# Mutating a nanobody against a Selenomonadaceae metal-binding protein

Target, a metal-binding protein from Selenomonadaceae: MDYSVEYRKNKMPMELFRQRYQDKEKYMAYCRECPRYDAVWSCPPLVVDAEEYLSRFEWMNVVGAKINLERHVIEEADTADKIKDVGWGIVSEVKLRMEDKLRKLEKELPGSISLSSGGCNLCRECSRKEGQPCRMPDKMRYSLDAFGFDLSAITQDMLGIEIKWCRDRLPDYFTLVHGIMTVNEMPEEIWLSM

Starting nanobody, numbered sequentially along the chain: QVQLQESGGGLVQAGGSLRLSCTVSGRVLDTDFIGWFRQAAGKGREFVAAMKWSNGKTYHTDSVKGRFTISKDSAKNTMYLQMNSLKPEDTAVYYCAHIPRRGEEENGNGEDNWGQGTQVTVSS

The two are predicted to dock like this:
Amino acid sequence: MDYSVEYRKNKMPMELFRQRYQDKEKYMAYCRECPRYDAVWSCPPLVVDAEEYLSRFEWMNVVGAKINLERHVIEEADTADKIKDVGWGIVSEVKLRMEDKLRKLEKELPGSISLSSGGCNLCRECSRKEGQPCRMPDKMRYSLDAFGFDLSAITQDMLGIEIKWCRDRLPDYFTLVHGIMTVNEMPEEIWLSM
Amino acid sequence: QVQLQESGGGLVQAGGSLRLSCTVSGRVLDTDFIGWFRQAAGKGREFVAAMKWSNGKTYHTDSVKGRFTISKDSAKNTMYLQMNSLKPEDTAVYYCAHIPRRGEEENGNGEDNWGQGTQVTVSS
Repeated sequence: MDYSVEYRKNKMPMELFRQRYQDKEKYMAYCRECPRYDAVWSCPPLVVDAEEYLSRFEWMNVVGAKINLERHVIEEADTADKIKDVGWGIVSEVKLRMEDKLRKLEKELPGSISLSSGGCNLCRECSRKEGQPCRMPDKMRYSLDAFGFDLSAITQDMLGIEIKWCRDRLPDYFTLVHGIMTVNEMPEEIWLSM
Repeated sequence: QVQLQESGGGLVQAGGSLRLSCTVSGRVLDTDFIGWFRQAAGKGREFVAAMKWSNGKTYHTDSVKGRFTISKDSAKNTMYLQMNSLKPEDTAVYYCAHIPRRGEEENGNGEDNWGQGTQVTVSS
């Protein structure tokens, strides 16, 4: 067992969520510096009008994953390359599971759509680099940060998780933040069973 | 810059009532919200209720609808959260928060956006 995952959940009216956590100018500046800018369909510049897209929903429901690393995993990743490869492997695996779970939940909640914890990783090379339509449009989801949401504040405020950063060793845990936007408040029974 | 001070917390038995107060000082714009959030130990801050300051439009989470009422006294610049039929799961630190419109005035969710908190403890 290399890691364990603790899921944390919270919800907030979309209007309040946007006012509290959205800073498009600040986070677009970060996106413009990212190699995936204009290269991945889930990343900026978005082909949808961000404000119109978000305005369809009344609630933001946040799902966080606290990915606790086993001690042997942290200790064995003793080079920069191992840290990068192990970290990517674990985060990608959990991210794909969360994306799959949330897409399945969308089917139970008419009018809902999920947001991922970062740029799309469904394809090895995104077709955007070649100016071609997305190869997996039914599975691609935009990310929270592509809409200018402050993921650090959301993680600390709504999920109660202290942010840990990877420097010269793997941290004790990674954090992923996903969402599912809904028209109506998420039913408690469905939310708790996730 | 808006300053917020909560009061009215305390210990109460299940089924009881409390009224929380949030005194607001500073400039609150017509698009701003003032709201209540709560935090149980080891958890994030959960949305409870909010009011658009200018027109009184309110939001409540389903778990408190019918039990909690948010209101304001404009003469005192004070927002209230009336909590009736309290349950042990309502136990938390309750925070008043100012939610300004981003990109026009102030940026971020810093210390200035939250009050100091008031403890509500509901015993079974």

All structures and binding outcomes here were predicted, and none was measured.

## Ala50 to Leu, Arg102 to His, Asn109 to Asp

By the model, this variant was far less likely to bind than the starting design, which remained the template. It could not be placed reliably on the target. Ala50 in CDR2 had rested against target Leu16, where leucine may have been too bulky. The CDR3 mutations also put at risk contacts with target Gln22 and Arg20.

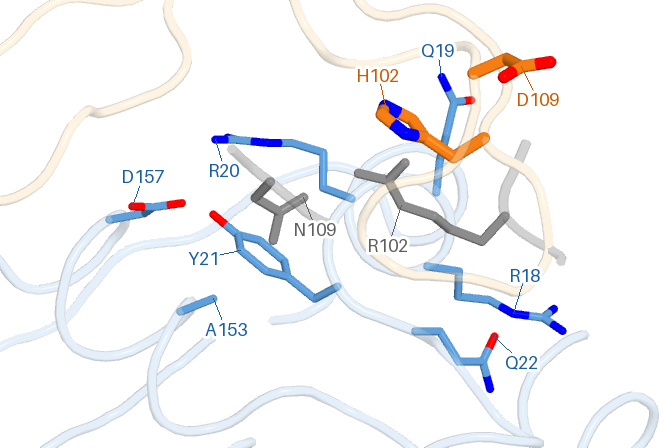
Arg102 to His and Asn109 to Asp near target Arg20 and Gln22, with old side chains gray, new ones orange and target residues blue. These views use one predicted model apiece and draw its polar contacts as dashes; the text goes by what most predictions agree on, which may be fewer bonds.

## Arg101 to Leu, Arg102 to Lys

This CDR3 pair made binding more likely in the model and became the template. Arg101 had only grazed target Gln19, whereas Leu101 packed against it. Lys102 traded the arginine's contact with target Gln22 for packing on target Arg20 and a hydrogen bond to its backbone. Either mutation could have helped seat the loop on this helix.

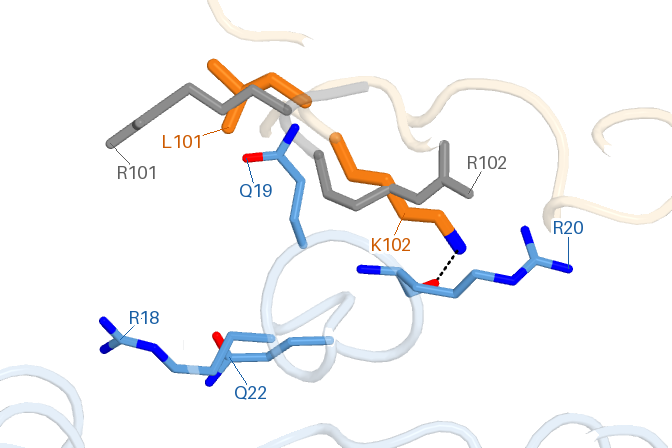
Arg101 to Leu and Arg102 to Lys beside target Gln19, Arg20 and Gln22.

## Asp32 to His, Pro100 to Asn, Gly110 to Tyr

Predicted binding became far less likely, even though Tyr110 gained a hydrogen bond to target Asp150 and packing on target Ala153. Binder positions 32 and 100 stayed peripheral, while Lys102 moved its hydrogen bond from target Arg20 to Gln19. Losing the rigid proline may have loosened CDR3, but the contacts gave no clear explanation.

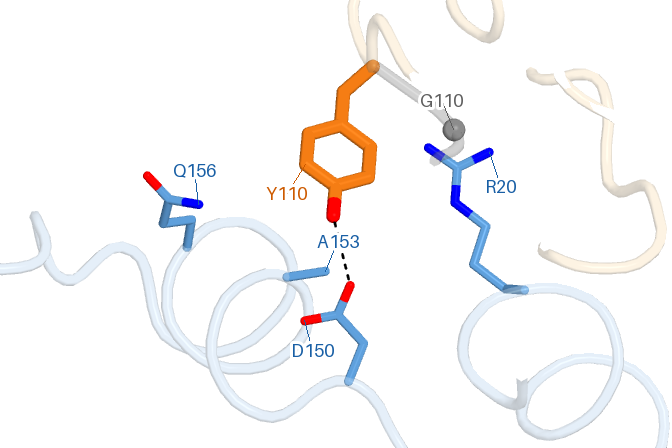
Gly110 to Tyr near target Asp150 and Ala153.

## Ser54 to Gly, Glu106 to Asp, Gly110 to Leu

The model judged this variant more likely to bind, and all three mutations entered the template. Where glycine had made no lasting contact, Leu110 in CDR3 lay against target Arg20, Tyr21 and Ala153, its backbone hydrogen-bonded to that arginine. Shortening Glu106 removed a close approach to target Asp23, plausibly easing repulsion between the acids. Position 54 in CDR2 stayed off the interface. No single mutation could be credited.

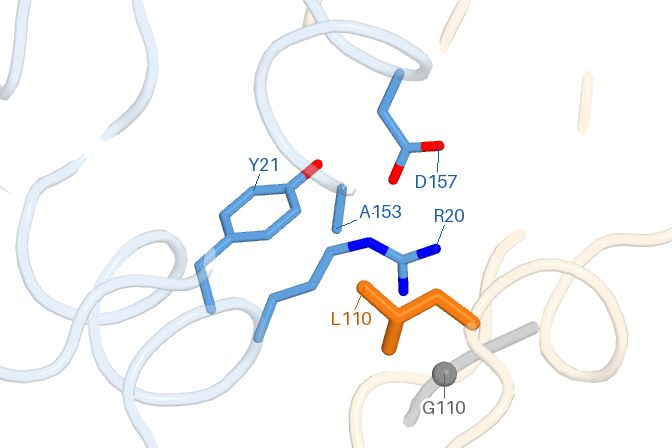
Gly110 to Leu among target Arg20, Tyr21 and Ala153.

## Tyr59 to Val, Ile99 to Ala

With these smaller side chains, the nanobody was far less likely to bind, by the model. Tyr59 in CDR2 had covered target Pro13 and Leu16 and hydrogen-bonded to target Glu15; valine reached only the proline. Ala99 in CDR3 kept its backbone hydrogen bond to target Gln19 but also lost target Leu16. Framework Phe37 gained contact with that leucine, apparently too little to compensate.

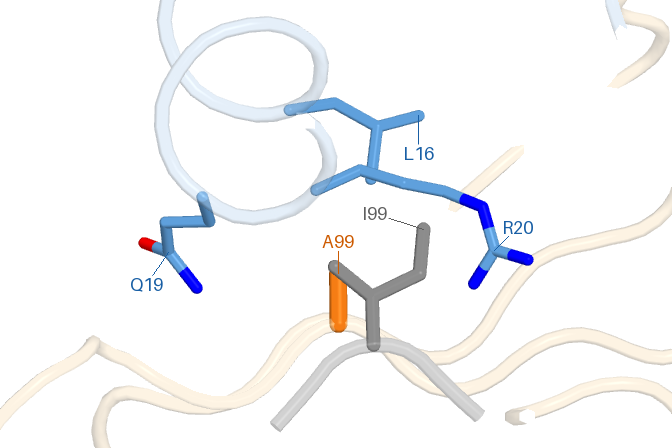
Ile99 to Ala facing target Leu16, Gln19 and Arg20.

## Tyr59 to Asn, Asn113 to Gly

The model rated this pair less likely to bind. Asn59 only brushed target Pro13 and Leu16 and lacked the hydrogen bond to target Glu15. Position 113 in CDR3 remained at the fringe of target Arg20, so the missing aromatic ring seemed the likelier cause.

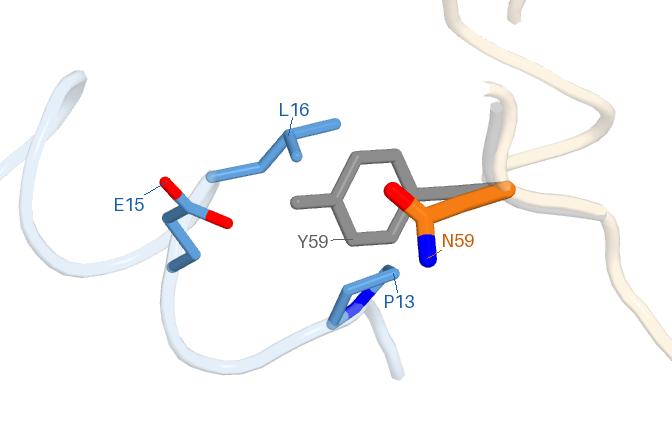
Tyr59 to Asn beside target Pro13, Glu15 and Leu16.

## Tyr59 to Trp, Leu101 to Val, Leu110 to Pro

The predicted likelihood of binding was about unchanged, and the template was kept. The binder's Trp59 covered target Pro13, Glu15 and Leu16 without the tyrosine's hydrogen bond, suggesting that a broad aromatic face mattered more than the hydroxyl. Val101 drew back from target Gln19, and Pro110 exchanged the leucine's contacts for packing on target Asp157.

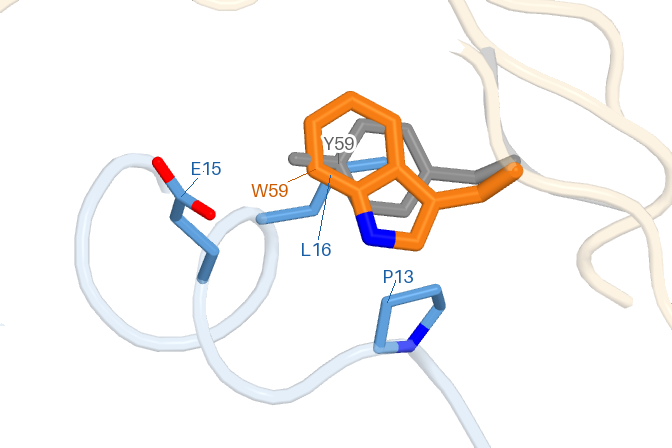
Tyr59 to Trp beside target Pro13, Glu15 and Leu16.

## Leu101 to Val, Glu104 to Ser, Leu110 to Gly

This variant was modelled as about equally likely to bind and was not adopted. Val101 still met target Gln19, and position 104 had no stable contact before or after. Gly110 gave up all the leucine's contacts, so they appeared dispensable here, casting doubt on Leu110 as the sole source of the earlier gain.

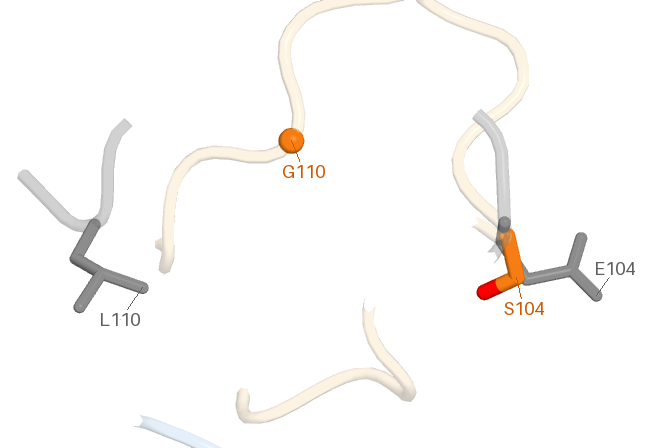
Leu110 to Gly and Glu104 to Ser, with the old binder overlaid on the new pose and no target residue near enough to draw.

## Phe33 to Asp, Leu101 to Tyr, Leu110 to Glu

Binding was far less likely according to the model, which found no dependable pose. Phe33 in CDR1 had lain across target Glu15, Leu16 and Gln19. Aspartate would strip away that nonpolar cover and set one acid beside another, although the CDR3 mutations may have contributed.

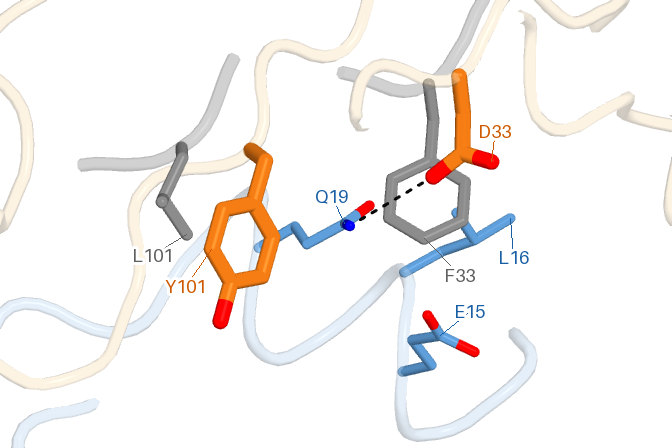
Phe33 to Asp and Leu101 to Tyr near target Glu15, Leu16 and Gln19.

## His98 to Phe, Lys102 to Asn, Leu110 to His

These CDR3 mutations lowered the predicted chance of binding. His110 packed against target Tyr21, Ala153 and Asp157 but lost both the packing and the hydrogen bond with target Arg20, a possible cause. Binder positions 98 and 102 made only glancing contacts in both the current template and the variant.

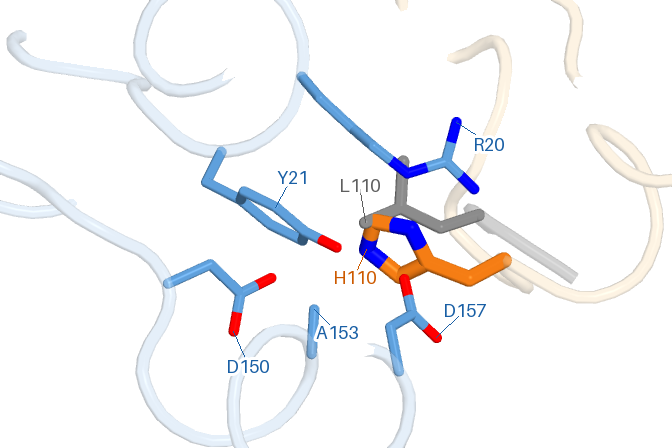
Leu110 to His among target Arg20, Tyr21, Ala153 and Asp157.

## Ala50 to Thr, Lys57 to Arg, Tyr59 to Lys

This CDR2 variant came out far less likely to bind, with no trustworthy predicted pose. Ala50 and Tyr59 had both touched target Leu16, a nonpolar surface probably ill suited to a polar threonine and a charged lysine. Lys57 had only skimmed target Glu15.

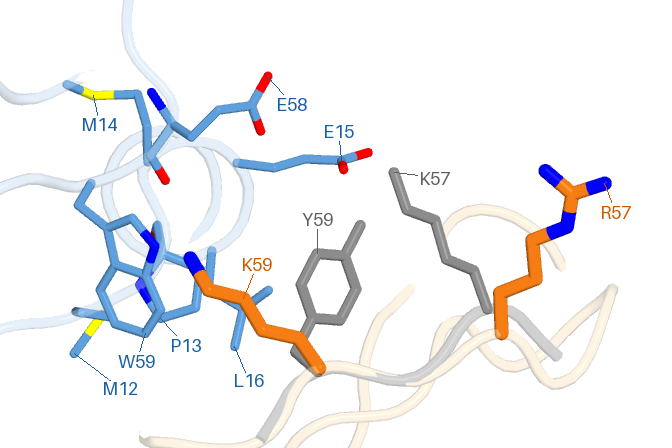
Tyr59 to Lys and Lys57 to Arg, overlaid on the template's pose near target Pro13, Glu15 and Leu16.

## Asp32 to Glu, Tyr59 to Arg, Leu101 to Glu

The modelled likelihood of binding fell sharply, and the pose shifted. Arg59 left target Glu15 and Leu16 and merely grazed target Pro13, Glu58 and Trp59. Target Gln19 lost its packing with binder position 101 and its hydrogen bond with the Ile99 backbone, while Glu32 stayed peripheral. Both CDR2 and CDR3 thus seemed to loosen their hold on the helix.

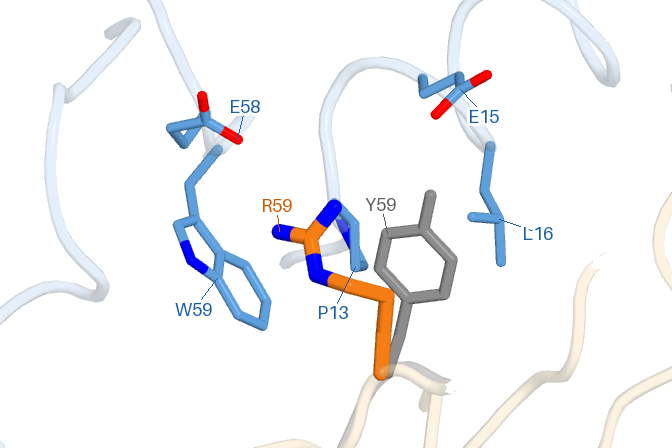
Tyr59 to Arg near target Pro13, Glu58 and Trp59.

## Phe33 to Leu, Lys102 to Tyr, Leu110 to Tyr

By the model, this combination was far less likely to bind. The nanobody took a different pose, with Leu33 on target Leu16 and Arg20, Tyr102 on target Leu159 and Gly160, and Tyr110 on target Lys11. The bulky CDR3 rings may have fitted the original arrangement poorly.

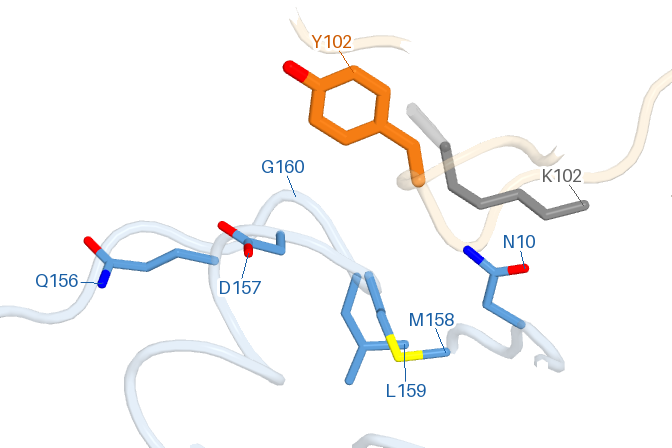
Lys102 to Tyr near target Leu159 and Gly160, with the old binder overlaid on the new pose.

## Asp32 to Tyr, Phe33 to Trp, Tyr59 to Gln

The model found binding much less likely. Trp33 hydrogen-bonded to target Glu15 and Gln19, but Gln59 retained only target Pro13, and Tyr32 made no lasting contact. Elsewhere, Leu110 lost target Tyr21 and Lys102 reached target Asp23. The new hydrogen bonds may have been outweighed by the loss of the Tyr59 ring.

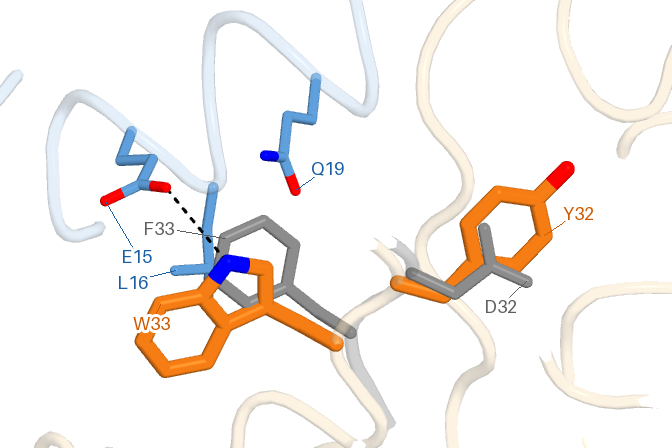
Phe33 to Trp and Asp32 to Tyr beside target Glu15, Leu16 and Gln19.

## Thr31 to Ser, Tyr59 to Asn, Asn113 to Ser

This variant was less likely to bind in the prediction. Ser31 in CDR1 preserved a backbone hydrogen bond to target Gln19, Ser113 sat clear of the target, and Asn59 held only target Pro13. Among several neighboring changes, binder Asp112 gained a salt bridge to target Arg20, yet losing the tyrosine again appeared to dominate.

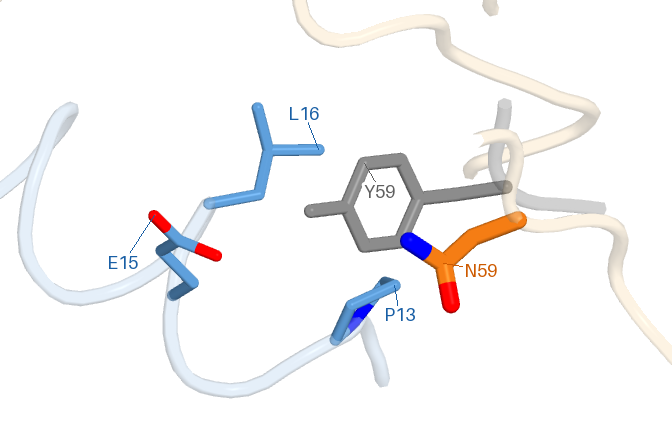
Tyr59 to Asn near target Pro13, Glu15 and Leu16.

## Phe33 to Leu, Leu110 to Val

Together these mutations made binding less likely, by the model. Leu33 still touched target Glu15, Leu16 and Gln19, while Val110 kept target Arg20 and Ala153 but lost target Tyr21. Since proline and glycine had been tolerated at position 110 in other variants, the smaller, nonaromatic surface at position 33 was the more plausible cause.

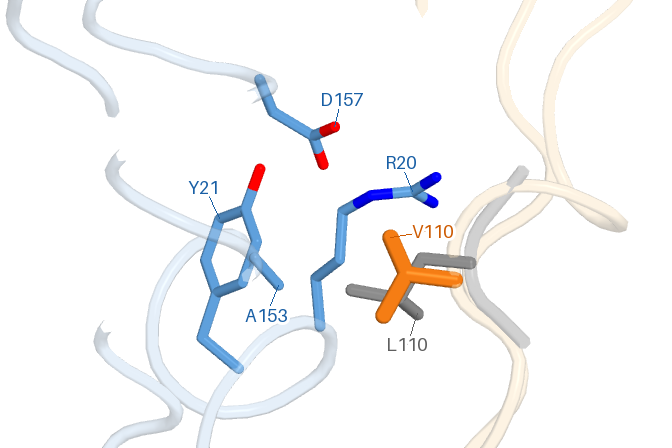
Leu110 to Val among target Arg20, Tyr21 and Ala153.

## Pro100 to Asp, Leu101 to Phe

The predicted chance of binding dropped steeply. Phe101 only brushed target Gln19 and Gln22, and Asp100 stayed at the edge of the interface. These modest contact changes explained little, but both variants lacking Pro100 had fared badly, consistent with a role in shaping CDR3.

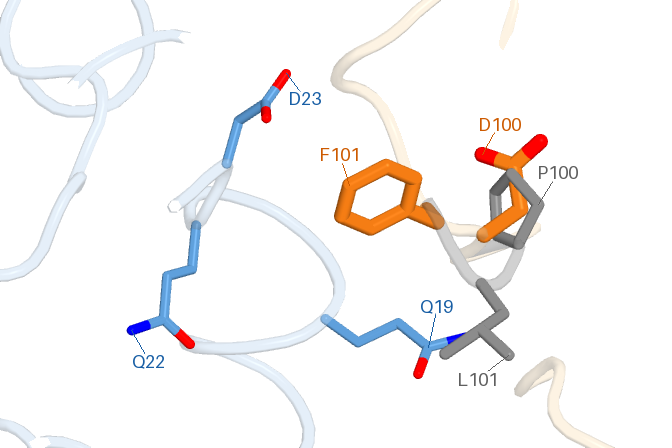
Pro100 to Asp and Leu101 to Phe near target Gln19, Gln22 and Asp23.

## Ile99 to Gln, Lys102 to Leu

The model rated this variant far less likely to bind and could not settle on a pose. Ile99 had nestled against target Leu16, Gln19 and Arg20, whereas Lys102 was only loosely engaged. Putting a polar amide against the target's leucine was the likelier problem.

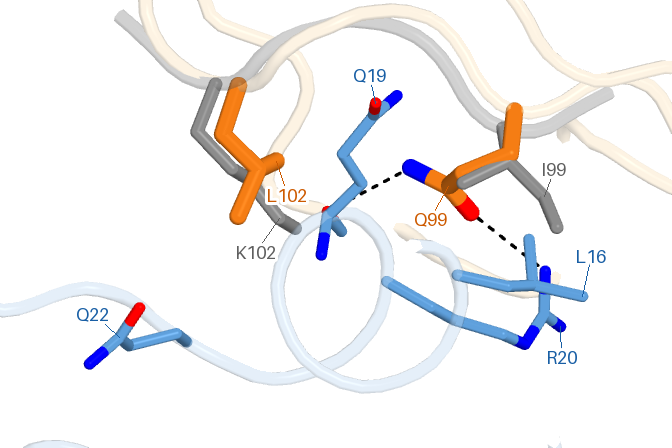
Ile99 to Gln and Lys102 to Leu near target Leu16, Gln19, Arg20 and Gln22.

## The final template and what the target favored

The best design carried Ser54 to Gly, Arg101 to Leu, Arg102 to Lys, Glu106 to Asp and Gly110 to Leu. By the model, it was far more likely to bind than the starting nanobody, and its interface was predicted with confidence.

Final sequence: QVQLQESGGGLVQAGGSLRLSCTVSGRVLDTDFIGWFRQAAGKGREFVAAMKWGNGKTYHTDSVKGRFTISKDSAKNTMYLQMNSLKPEDTAVYYCAHIPLKGEEDNGNLEDNWGQGTQVTVSS

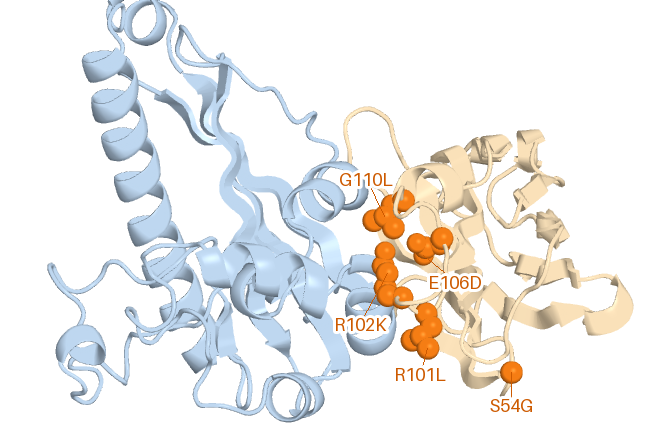
The final complex, with the target pale blue, the binder pale orange and side chains that differ from the start as orange spheres.

The predictions favored nonpolar cover on the target helix bearing Glu15, Leu16, Gln19 and Arg20. On the binder, that meant phenylalanine at 33, tyrosine or tryptophan at 59, isoleucine at 99 and probably a small residue at 50, all meeting target Leu16. Because mutations came in groups, these preferences were inferences.

Around that core, Lys52 formed a salt bridge with target Glu15. Framework Phe37, Phe47 and Trp114 added packing, Arg45 hydrogen-bonded to target Asn10 and Asp157, and Thr61 and Asp62 did so to target Glu185. None of these was varied. Leucine suited binder positions 101 and 110, although valine at 101 with proline or glycine at 110 was tolerated.

The predictions also favored keeping Pro100 and, tentatively, holding acidic side chains away from target Asp23. They disfavored variants with smaller or nonaromatic polar replacements at binder positions 33, 59 and 99, even when new hydrogen bonds or a salt bridge formed elsewhere.